A bulky tryptophan on a strand near the end of the chain is the most distinctive residue of the site considered here. It belongs to the target, a bacterial CENP-V/GFA domain-containing protein. The designs were variants of a helical minibinder of 63 residues, each made from the best design so far, called the working design, and compared with it. All structures and binding effects came from computation, not from experiment.

Target sequence: MFNAECHCGNVKLAAKEPPPSLTSCDCSICNRMGALWAYYLSESVEIETSHTNFASYSWGEKSIDFHHCTNCGCVTHYTSIQENGDRLTAINARMASPADIDSIPVRRFDGAVSWKYLDDTNA

Starting binder sequence: SLPSYFERLRKAKSYEELKEAMPEIFRELRENGAFDNGSGSAIAQELIIYAQHLLAKFALANQ

Predicted complex (target, then binder):
């Protein structure tokens, strides 16, 4: 199990397995949010709200929605807006207990310049 | 144009195709000044996150 929630507990997210790694992207929006992304197919993520909906931020082509709790402001996840194909949900692992993520390797993605994972040894 | 870059990324059907397309698209954007202003930067940043989304999709499919 991998469980995450915003600070006030309104938005709760769950996946059956922890991610094999977390992504730290340094592009402008990800850096400002301080997020650590755990990627899942959207159908594998359960999302519940206890008393209010989360809100969304998107721009440009509006291919990506960043979601945050309207009570406490935490960015809990983002989703892709897909026309055809699988939807992806990125859980912000900052919303998980530090103890639950401290053993998960963090991969740094250079979203500002090179557009590569810094540890990519690709074949 | 920036919309055509989203189309080029959407056409990738494998991790390898995406890895070949991403550096070229983003080099072109940088050379054309897309990262020099807020408006162009905002669209370029959405493209960055979308490409990251596609990388994750293909990585999940390879498991």
């Amino acid at each position: 199990m991998f469980n995450a929630e915003c600070h006030c507990g309104n938005v709760k997210l769950a996946a059956k397995e922890p991610p094999p790694s977390l992504t730290s992207c340094d592009c402008s929006i990800c850096n400002r949010m301080g997020a650590l992304w755990a990627y899942y197919l959207s159908e594998s993520v359960e999302i519940e709200t206890s008393h209010t909906n989360f809100a969304s931020y998107s721009w440009g082509e509006k291919s990506i929605d960043f979601h945050h709790c309207t009570n406490c402001g935490c960015v809990t996840h983002y989703t892709s807006i897909q026309e055809n194909g699988d939807r992806l949900t990125a859980i912000n692992a900052r919303m998980a207990s530090p103890a639950d993520i401290d053993s998960i390797p963090v991969r740094r993605f250079d979203g500002a310049v090179s557009w590569k994972y810094l540890d990519d040894t690709n074949a | 144009s920036l919309p055509s870059y989203f189309e080029r990324l959407r056409k990738a059907k494998s991790y390898e195709e995406l890895k070949e397309a991403m550096p070229e698209i983003f080099r072109e954007l940088r050379e054309n000044g897309a990262f020099d202003n807020g408006s162009g930067s905002a669209i370029a940043q959405e493209l960055i996150i979308y490409a990251q989304h596609l990388l994750a999709k293909f990585a999940l499919a390879n498991q």

## Variant 1: position 47

The first swap put glutamate in place of Leu47, in the binder's third helix. The starting design could not be placed reliably on the target, so the leucine had no known partners. Predicted binding was weaker, and the start was kept. The variant's placement was uncertain too, leaving no contacts to explain the result.

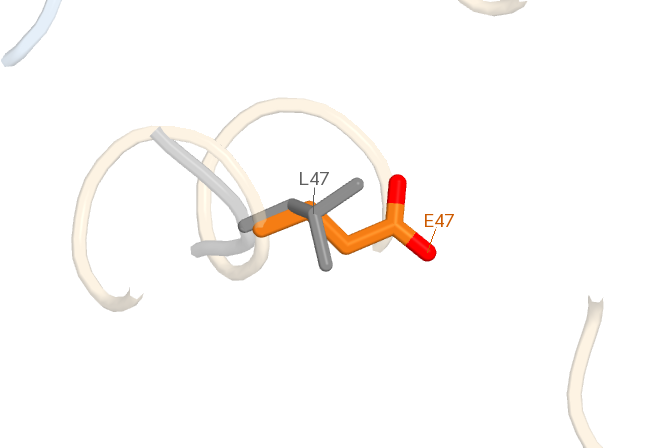
Glutamate in place of binder Leu47, with the old side chain gray and the new one orange; target residues, blue in these close-ups, are too distant to be drawn here. Here and below, any dashes link polar atoms that lie close in one sampled model; some don't hold up in repeat predictions, and the text doesn't count them.

## Variant 2: position 30

Asparagine went in place of Arg30, a residue of the binder's second helix with no established contacts. The swap was expected to reduce affinity and was dropped. It removed a positive charge, but without a trustworthy model of the complex the cause was unclear.

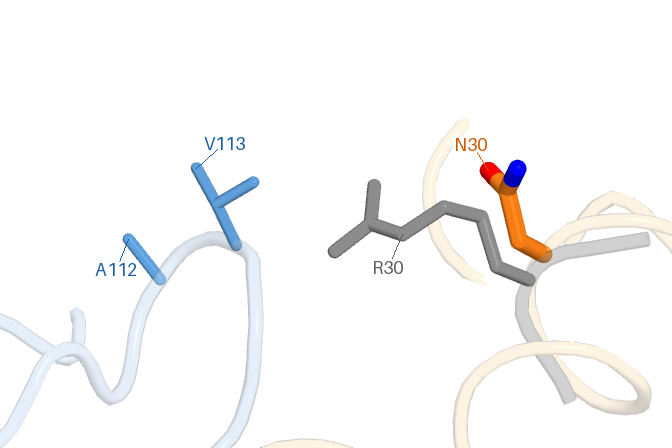
Asparagine in place of binder Arg30, with target Ala112 and Val113.

## Variant 3: position 55

This variant had proline in place of Leu55, in the binder's third helix, where contacts were likewise unknown. The change was predicted to be damaging and was not kept. No settled binding mode emerged. Proline lacks the backbone NH needed for helical hydrogen bonding, so it may have disturbed the helix.

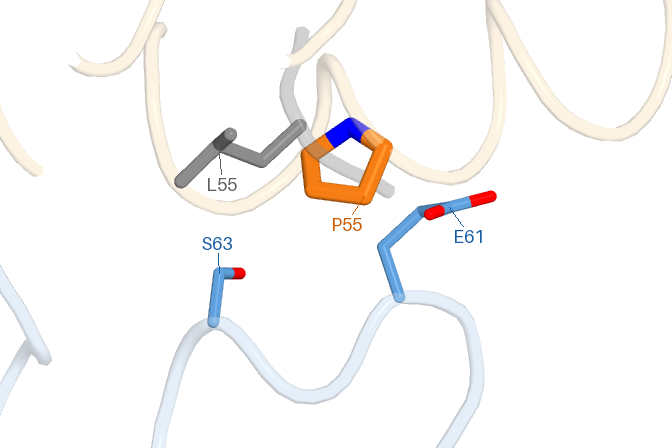
Proline in place of binder Leu55, with target Glu61 and Ser63.

## Variant 4: position 48

Leucine was tried in place of Ile48, another third-helix residue of the binder without assigned partners. Predicted binding was reduced, so the start remained the working design. Moving the side chain's branch while keeping its size left the docking uncertain, and no contact could account for the loss.

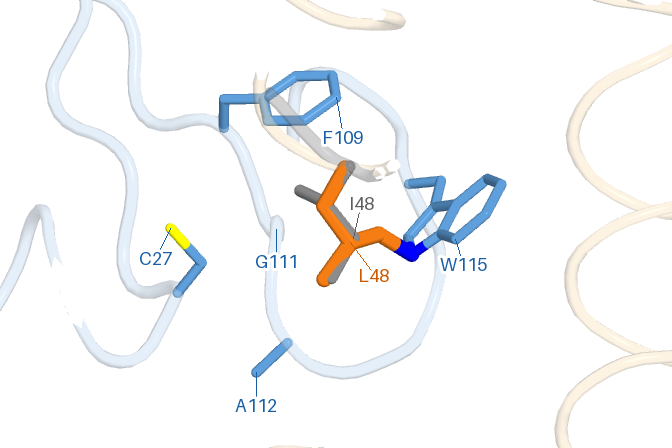
Leucine in place of binder Ile48, with target Cys27, Phe109, Gly111, Ala112 and Trp115.

## Variant 5: position 48

Next came valine in place of the binder's Ile48, whose partners were still undefined. Predicted binding was far stronger, and this became the working design. The binder now had a well-defined position, with Val48 nestled against target Cys27, Gly111 and Trp115. Valine is one carbon smaller than isoleucine or leucine, which suggests a tight spot where the larger side chains kept the helix from settling.

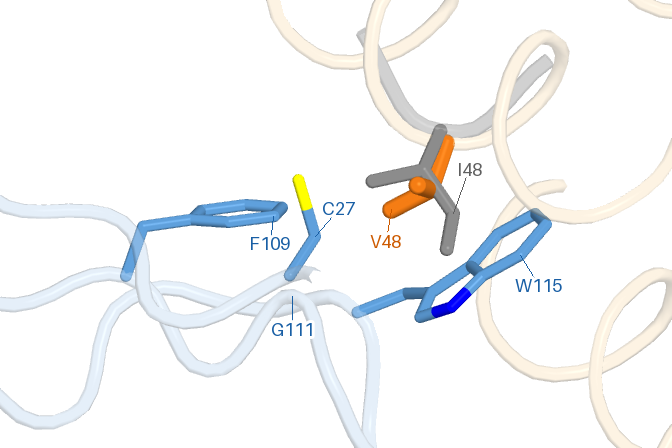
Valine in place of binder Ile48, with target Cys27, Phe109, Gly111 and Trp115.

## Variant 6: position 53

Tyrosine went in place of His53, in the binder's third helix. The histidine had lain against target Ile64, Tyr78, Ser80, Glu83 and Leu88, hydrogen-bonding to Glu83. The swap was expected to enhance affinity and was carried forward.

Tyr53 kept those contacts and added a hydrogen bond to the backbone of target Leu88. Binder Val48, Ile49 and Lys57 also gained packing against target Phe109, Tyr78 and Leu88, respectively. The longer aromatic side chain probably suited this partly nonpolar patch and seated the helix more snugly.

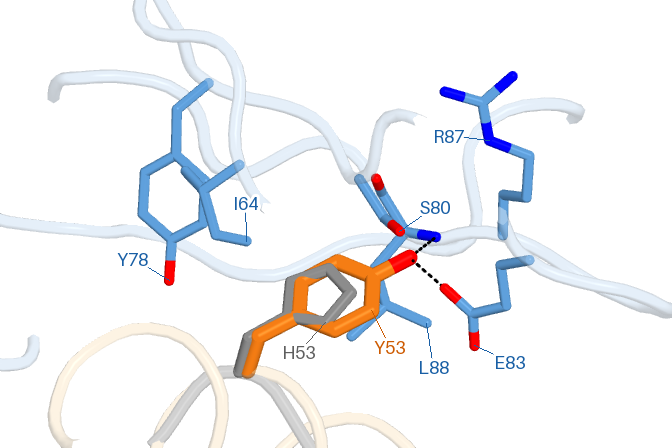
Tyrosine in place of binder His53, with target Ile64, Tyr78, Ser80, Glu83, Arg87 and Leu88.

## Variant 7: positions 36, 53 and 57

Three binder swaps came together: arginine in place of Asp36, histidine in place of Tyr53 and alanine in place of Lys57. Asp36, in a loop, had no lasting target contact, while Tyr53 held the patch just described. Lys57, a helical turn further on, formed a salt bridge with target Glu83, hydrogen-bonded to the Asp86 backbone and rested on Asp86 and Leu88.

The combination was predicted to destabilize the complex greatly and was discarded. The binder no longer docked convincingly. Giving up tyrosine probably contributed, but His53 had been compatible with docking in variant 5, and no single swap could be blamed.

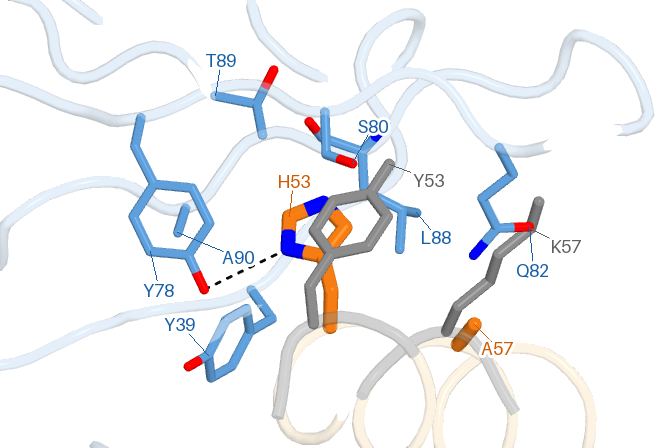
Histidine in place of binder Tyr53 and alanine in place of Lys57, with target Tyr39, Tyr78, Ser80, Gln82, Leu88, Thr89 and Ala90.

## Variant 8: positions 39, 53 and 57

This binder carried lysine in place of Ser39, histidine in place of Tyr53 and glutamine in place of Lys57. Ser39, early in the third helix, only grazed target Ser28, while the other two engaged the region around target Glu83 and Leu88. Predicted binding was much weaker, and none of the swaps was kept. Again the model gave no dependable placement. Changing positions 53 and 57 together may have loosened this end of the helix, though the effect of Lys39 could not be separated out.

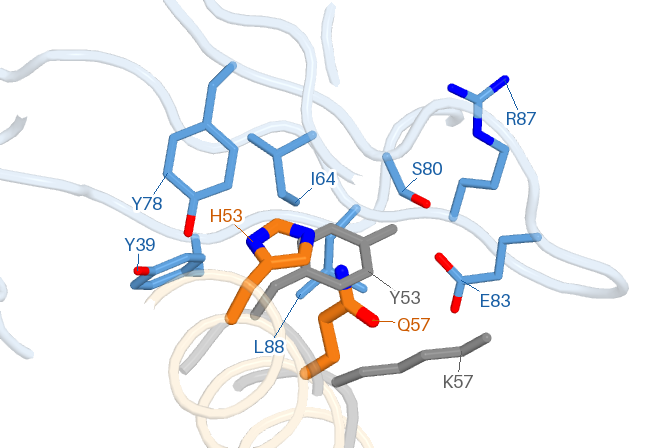
Histidine in place of binder Tyr53 and glutamine in place of Lys57, with target Tyr39, Ile64, Tyr78, Ser80, Glu83, Arg87 and Leu88.

## Variant 9: position 26

In the binder's second helix, arginine went in place of Phe26, which had leaned on target Val113 and Trp115. The swap was predicted to be advantageous and joined the working design. Arg26 preserved that packing and added a hydrogen bond to the Val113 backbone. Its long stem could apparently stand in for the ring, while its polar tip reached a loop backbone that phenylalanine's side chain could not hydrogen-bond to.

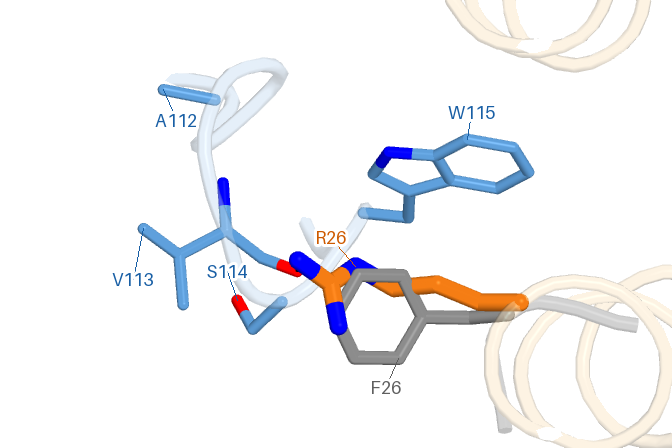
Arginine in place of binder Phe26, with target Ala112, Val113, Ser114 and Trp115.

## Variant 10: position 48

Asparagine was put in place of binder Val48, which sat among target Cys27, Phe109, Gly111 and Trp115. Predicted binding was reduced, and valine stayed.

Asn48 hydrogen-bonded to the Gly111 backbone and still touched Trp115, but lost Cys27 and Phe109. Elsewhere, binder Ile43 met target Gly60, while binder Phe6 left target Ser63, and binder Tyr15 and Gln52 lost hydrogen bonds to target Asp120 and Tyr39. In this design, the polar gain apparently did not cover those losses.

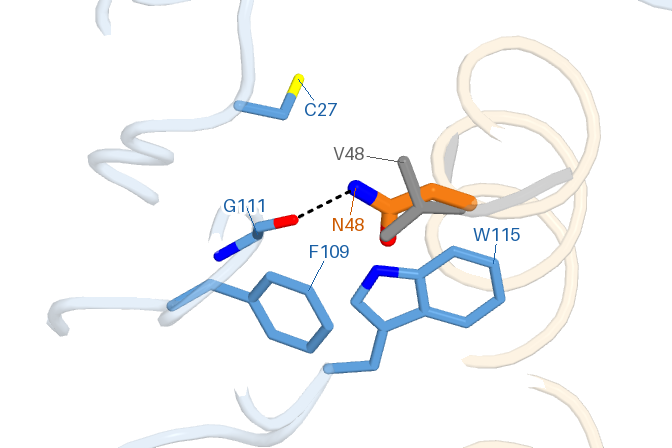
Asparagine in place of binder Val48, with target Cys27, Phe109, Gly111 and Trp115.

## Variant 11: position 42

Leucine went in place of Ala42, a third-helix binder residue whose backbone hydrogen-bonded to target Trp59. Predicted binding was essentially unchanged, and the working design kept alanine. Leu42 retained the bond and added packing against Trp59. The useful interaction here was probably the backbone one, which either residue could supply.

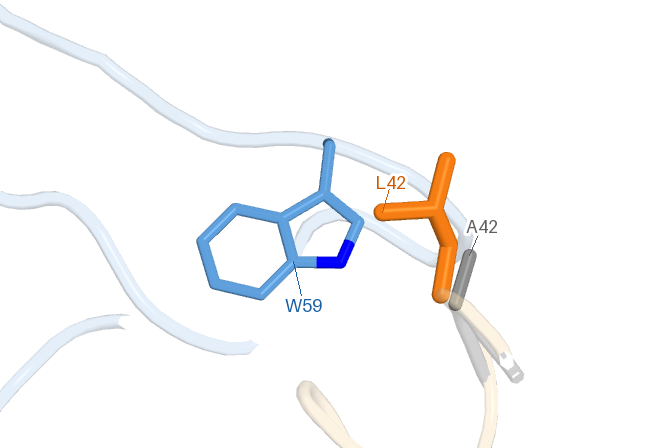
Leucine in place of binder Ala42, with target Trp59.

## Variant 12: positions 43, 45 and 60

The binder's third helix received methionine in place of Ile43, aspartate in place of Gln45 and isoleucine in place of Leu60. Ile43 had no persistent partner, Gln45 touched target Ser28, and Leu60 lay on target Tyr39, Tyr40 and Leu88. Together the swaps were predicted to stabilize the complex, and all three were carried forward.

Met43 also lacked a steady contact. Asp45 fitted against target Cys27, Ser28 and Ile29 and hydrogen-bonded to the backbones of the latter two. These begin a short helix, where free NH groups typically suit a carboxylate. Ile60 added target Leu41 to the leucine's partners.

Binder Arg10 gained a hydrogen bond to target Gln82, and binder Ile25 and Glu46 gained packing on target Trp115 and Ser63. The hydrogen bonds of binder Tyr15 and Gln52 disappeared, as did Val48's contact with target Gly111. Asp45 and Ile60 were plausible contributors, but neither was tested alone.

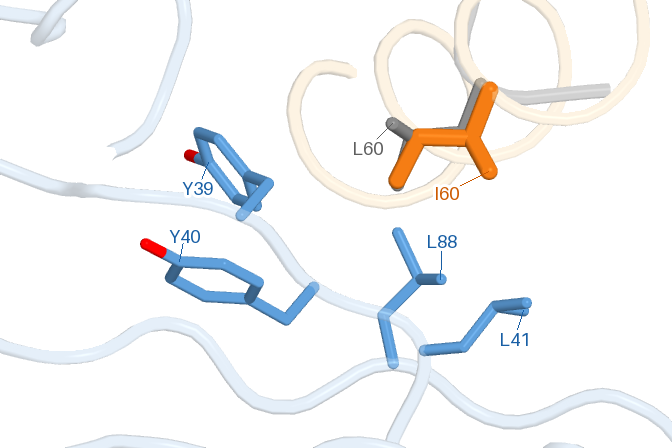
Isoleucine in place of binder Leu60, with target Tyr39, Tyr40, Leu41 and Leu88.

## Variant 13: position 48

The updated binder was given asparagine in place of Val48, which now touched target Cys27, Phe109 and Trp115. The swap was predicted to be tolerated, with no clear gain, so valine was retained.

Asn48 touched only Trp115, and binder Asp45 lost its backbone bonds to target Ser28 and Ile29. Binder Ile49 and Leu55 picked up target Ile29 and Tyr117, perhaps in compensation. The contacts did not clearly explain the difference from variant 10, but the cost of a small polar residue here seemed to depend on the rest of the binder.

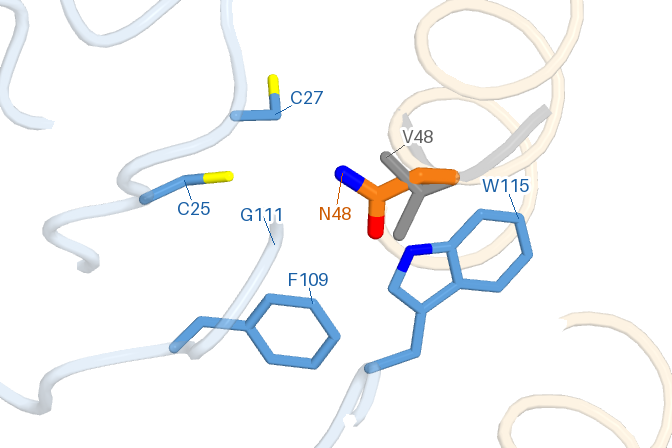
Asparagine in place of binder Val48, with target Cys25, Cys27, Phe109, Gly111 and Trp115.

## Variant 14: position 49

Valine went in place of Ile49, a third-helix binder residue surrounded by target Cys27, Cys30, Ile64, Phe66 and Tyr78. Predicted binding stayed about the same, and the swap was not adopted. Val49 lost the cysteines but held Ile64, Phe66 and Tyr78, suggesting that this nonpolar cluster mattered more.

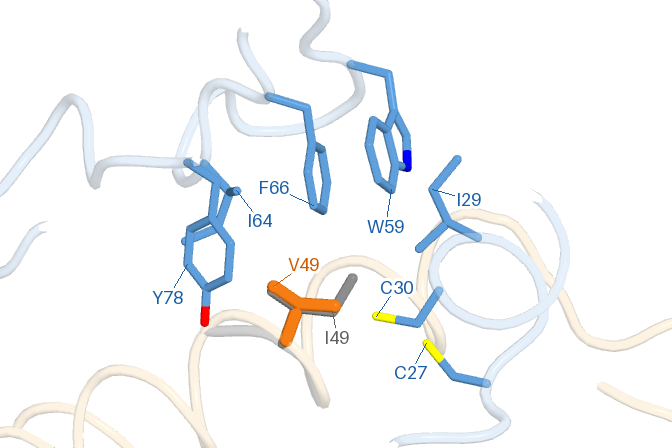
Valine in place of binder Ile49, with target Cys27, Ile29, Cys30, Trp59, Ile64, Phe66 and Tyr78.

## Variant 15: position 57

This variant had tyrosine in place of binder Lys57, which paired with target Glu83, bonded to the Asp86 backbone and packed against Asp86 and Leu88. The swap was expected to reduce affinity and was left out.

Tyr57 lay on target Leu41, Arg87 and Leu88 without the lysine's polar bonds. Farther away, binder Pro23 lost target Lys116 and binder Asp45 lost target Ile29. Those distant changes suggested that the bulky ring had nudged the whole binder.

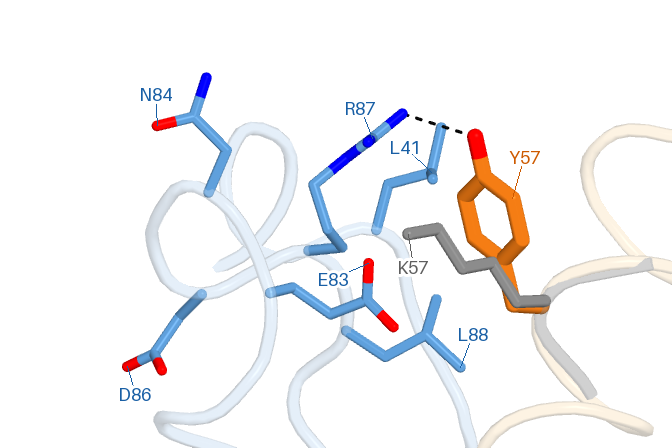
Tyrosine in place of binder Lys57, with target Leu41, Glu83, Asn84, Asp86, Arg87 and Leu88.

## Variant 16: position 57

Alanine was tried in place of binder Lys57, with its same links to target Glu83, Asp86 and Leu88. Predicted binding was practically unchanged, and lysine stayed.

Ala57 touched only Leu88. Binder Tyr50 gained target Gln82, while binder Tyr53 stopped packing against Glu83. The salt bridge thus seemed dispensable in this design, so tyrosine's predicted cost more likely came from its bulk than from the lost charge.

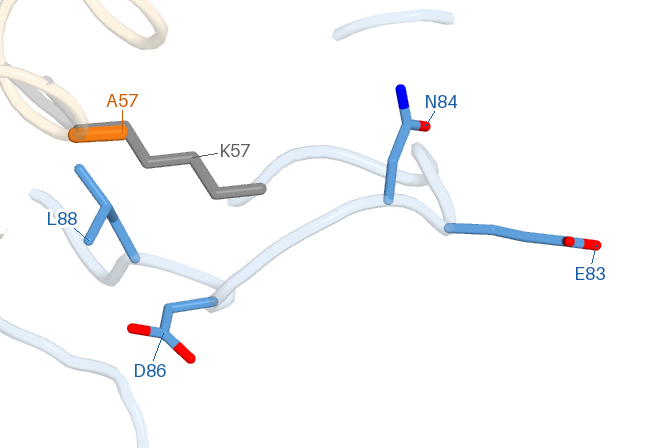
Alanine in place of binder Lys57, with target Glu83, Asn84, Asp86 and Leu88.

## The resulting design

The best design overall was variant 12, which differed from the start by Arg26, Met43, Asp45, Val48, Tyr53 and Ile60. Its interface was modelled with confidence, and its predicted binding was far stronger than that of the start.

Final binder sequence: SLPSYFERLRKAKSYEELKEAMPEIRRELRENGAFDNGSGSAMADELVIYAQYLLAKFAIANQ

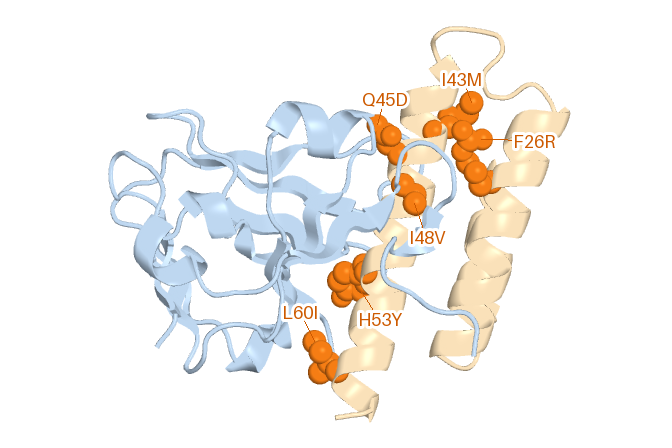
The whole final complex, with the target pale blue, the binder pale orange and the side chains that differ from the start as orange spheres.

## What this target wants from a binder

The predictions favored a binder whose third helix carried most of the interface, with a compact residue, preferably valine, at position 48 beside target Cys27, Phe109 and Trp115. Binder Met22, Ile25, Leu29 and Leu47 gave Trp115 further nonpolar cover. Arginine was favored at position 26, where it could both pack and reach the target's loop backbone.

Along the third helix, the models favored tyrosine at 53, against target Tyr78 and Leu88, and accepted isoleucine or valine at 49, against target Ile64, Phe66 and Tyr78. Asp45, at the start of the target's short helix, and Ile60, beside target Tyr39 to Leu41, were favored only as part of a combination. Binder Glu46 bonded to the backbone of target Glu61 to Ser63, and binder Tyr50 to target Glu83, though neither was varied. Position 42 accepted alanine or leucine, and 57 lysine or alanine.

The predictions argued against isoleucine or leucine at 48, tyrosine at 57, and the combinations that replaced Tyr53 and Lys57 together. Asparagine at 48 was neutral at best. Glu47, Asn30 and Pro55 were also disfavored, although only in models whose placement was uncertain.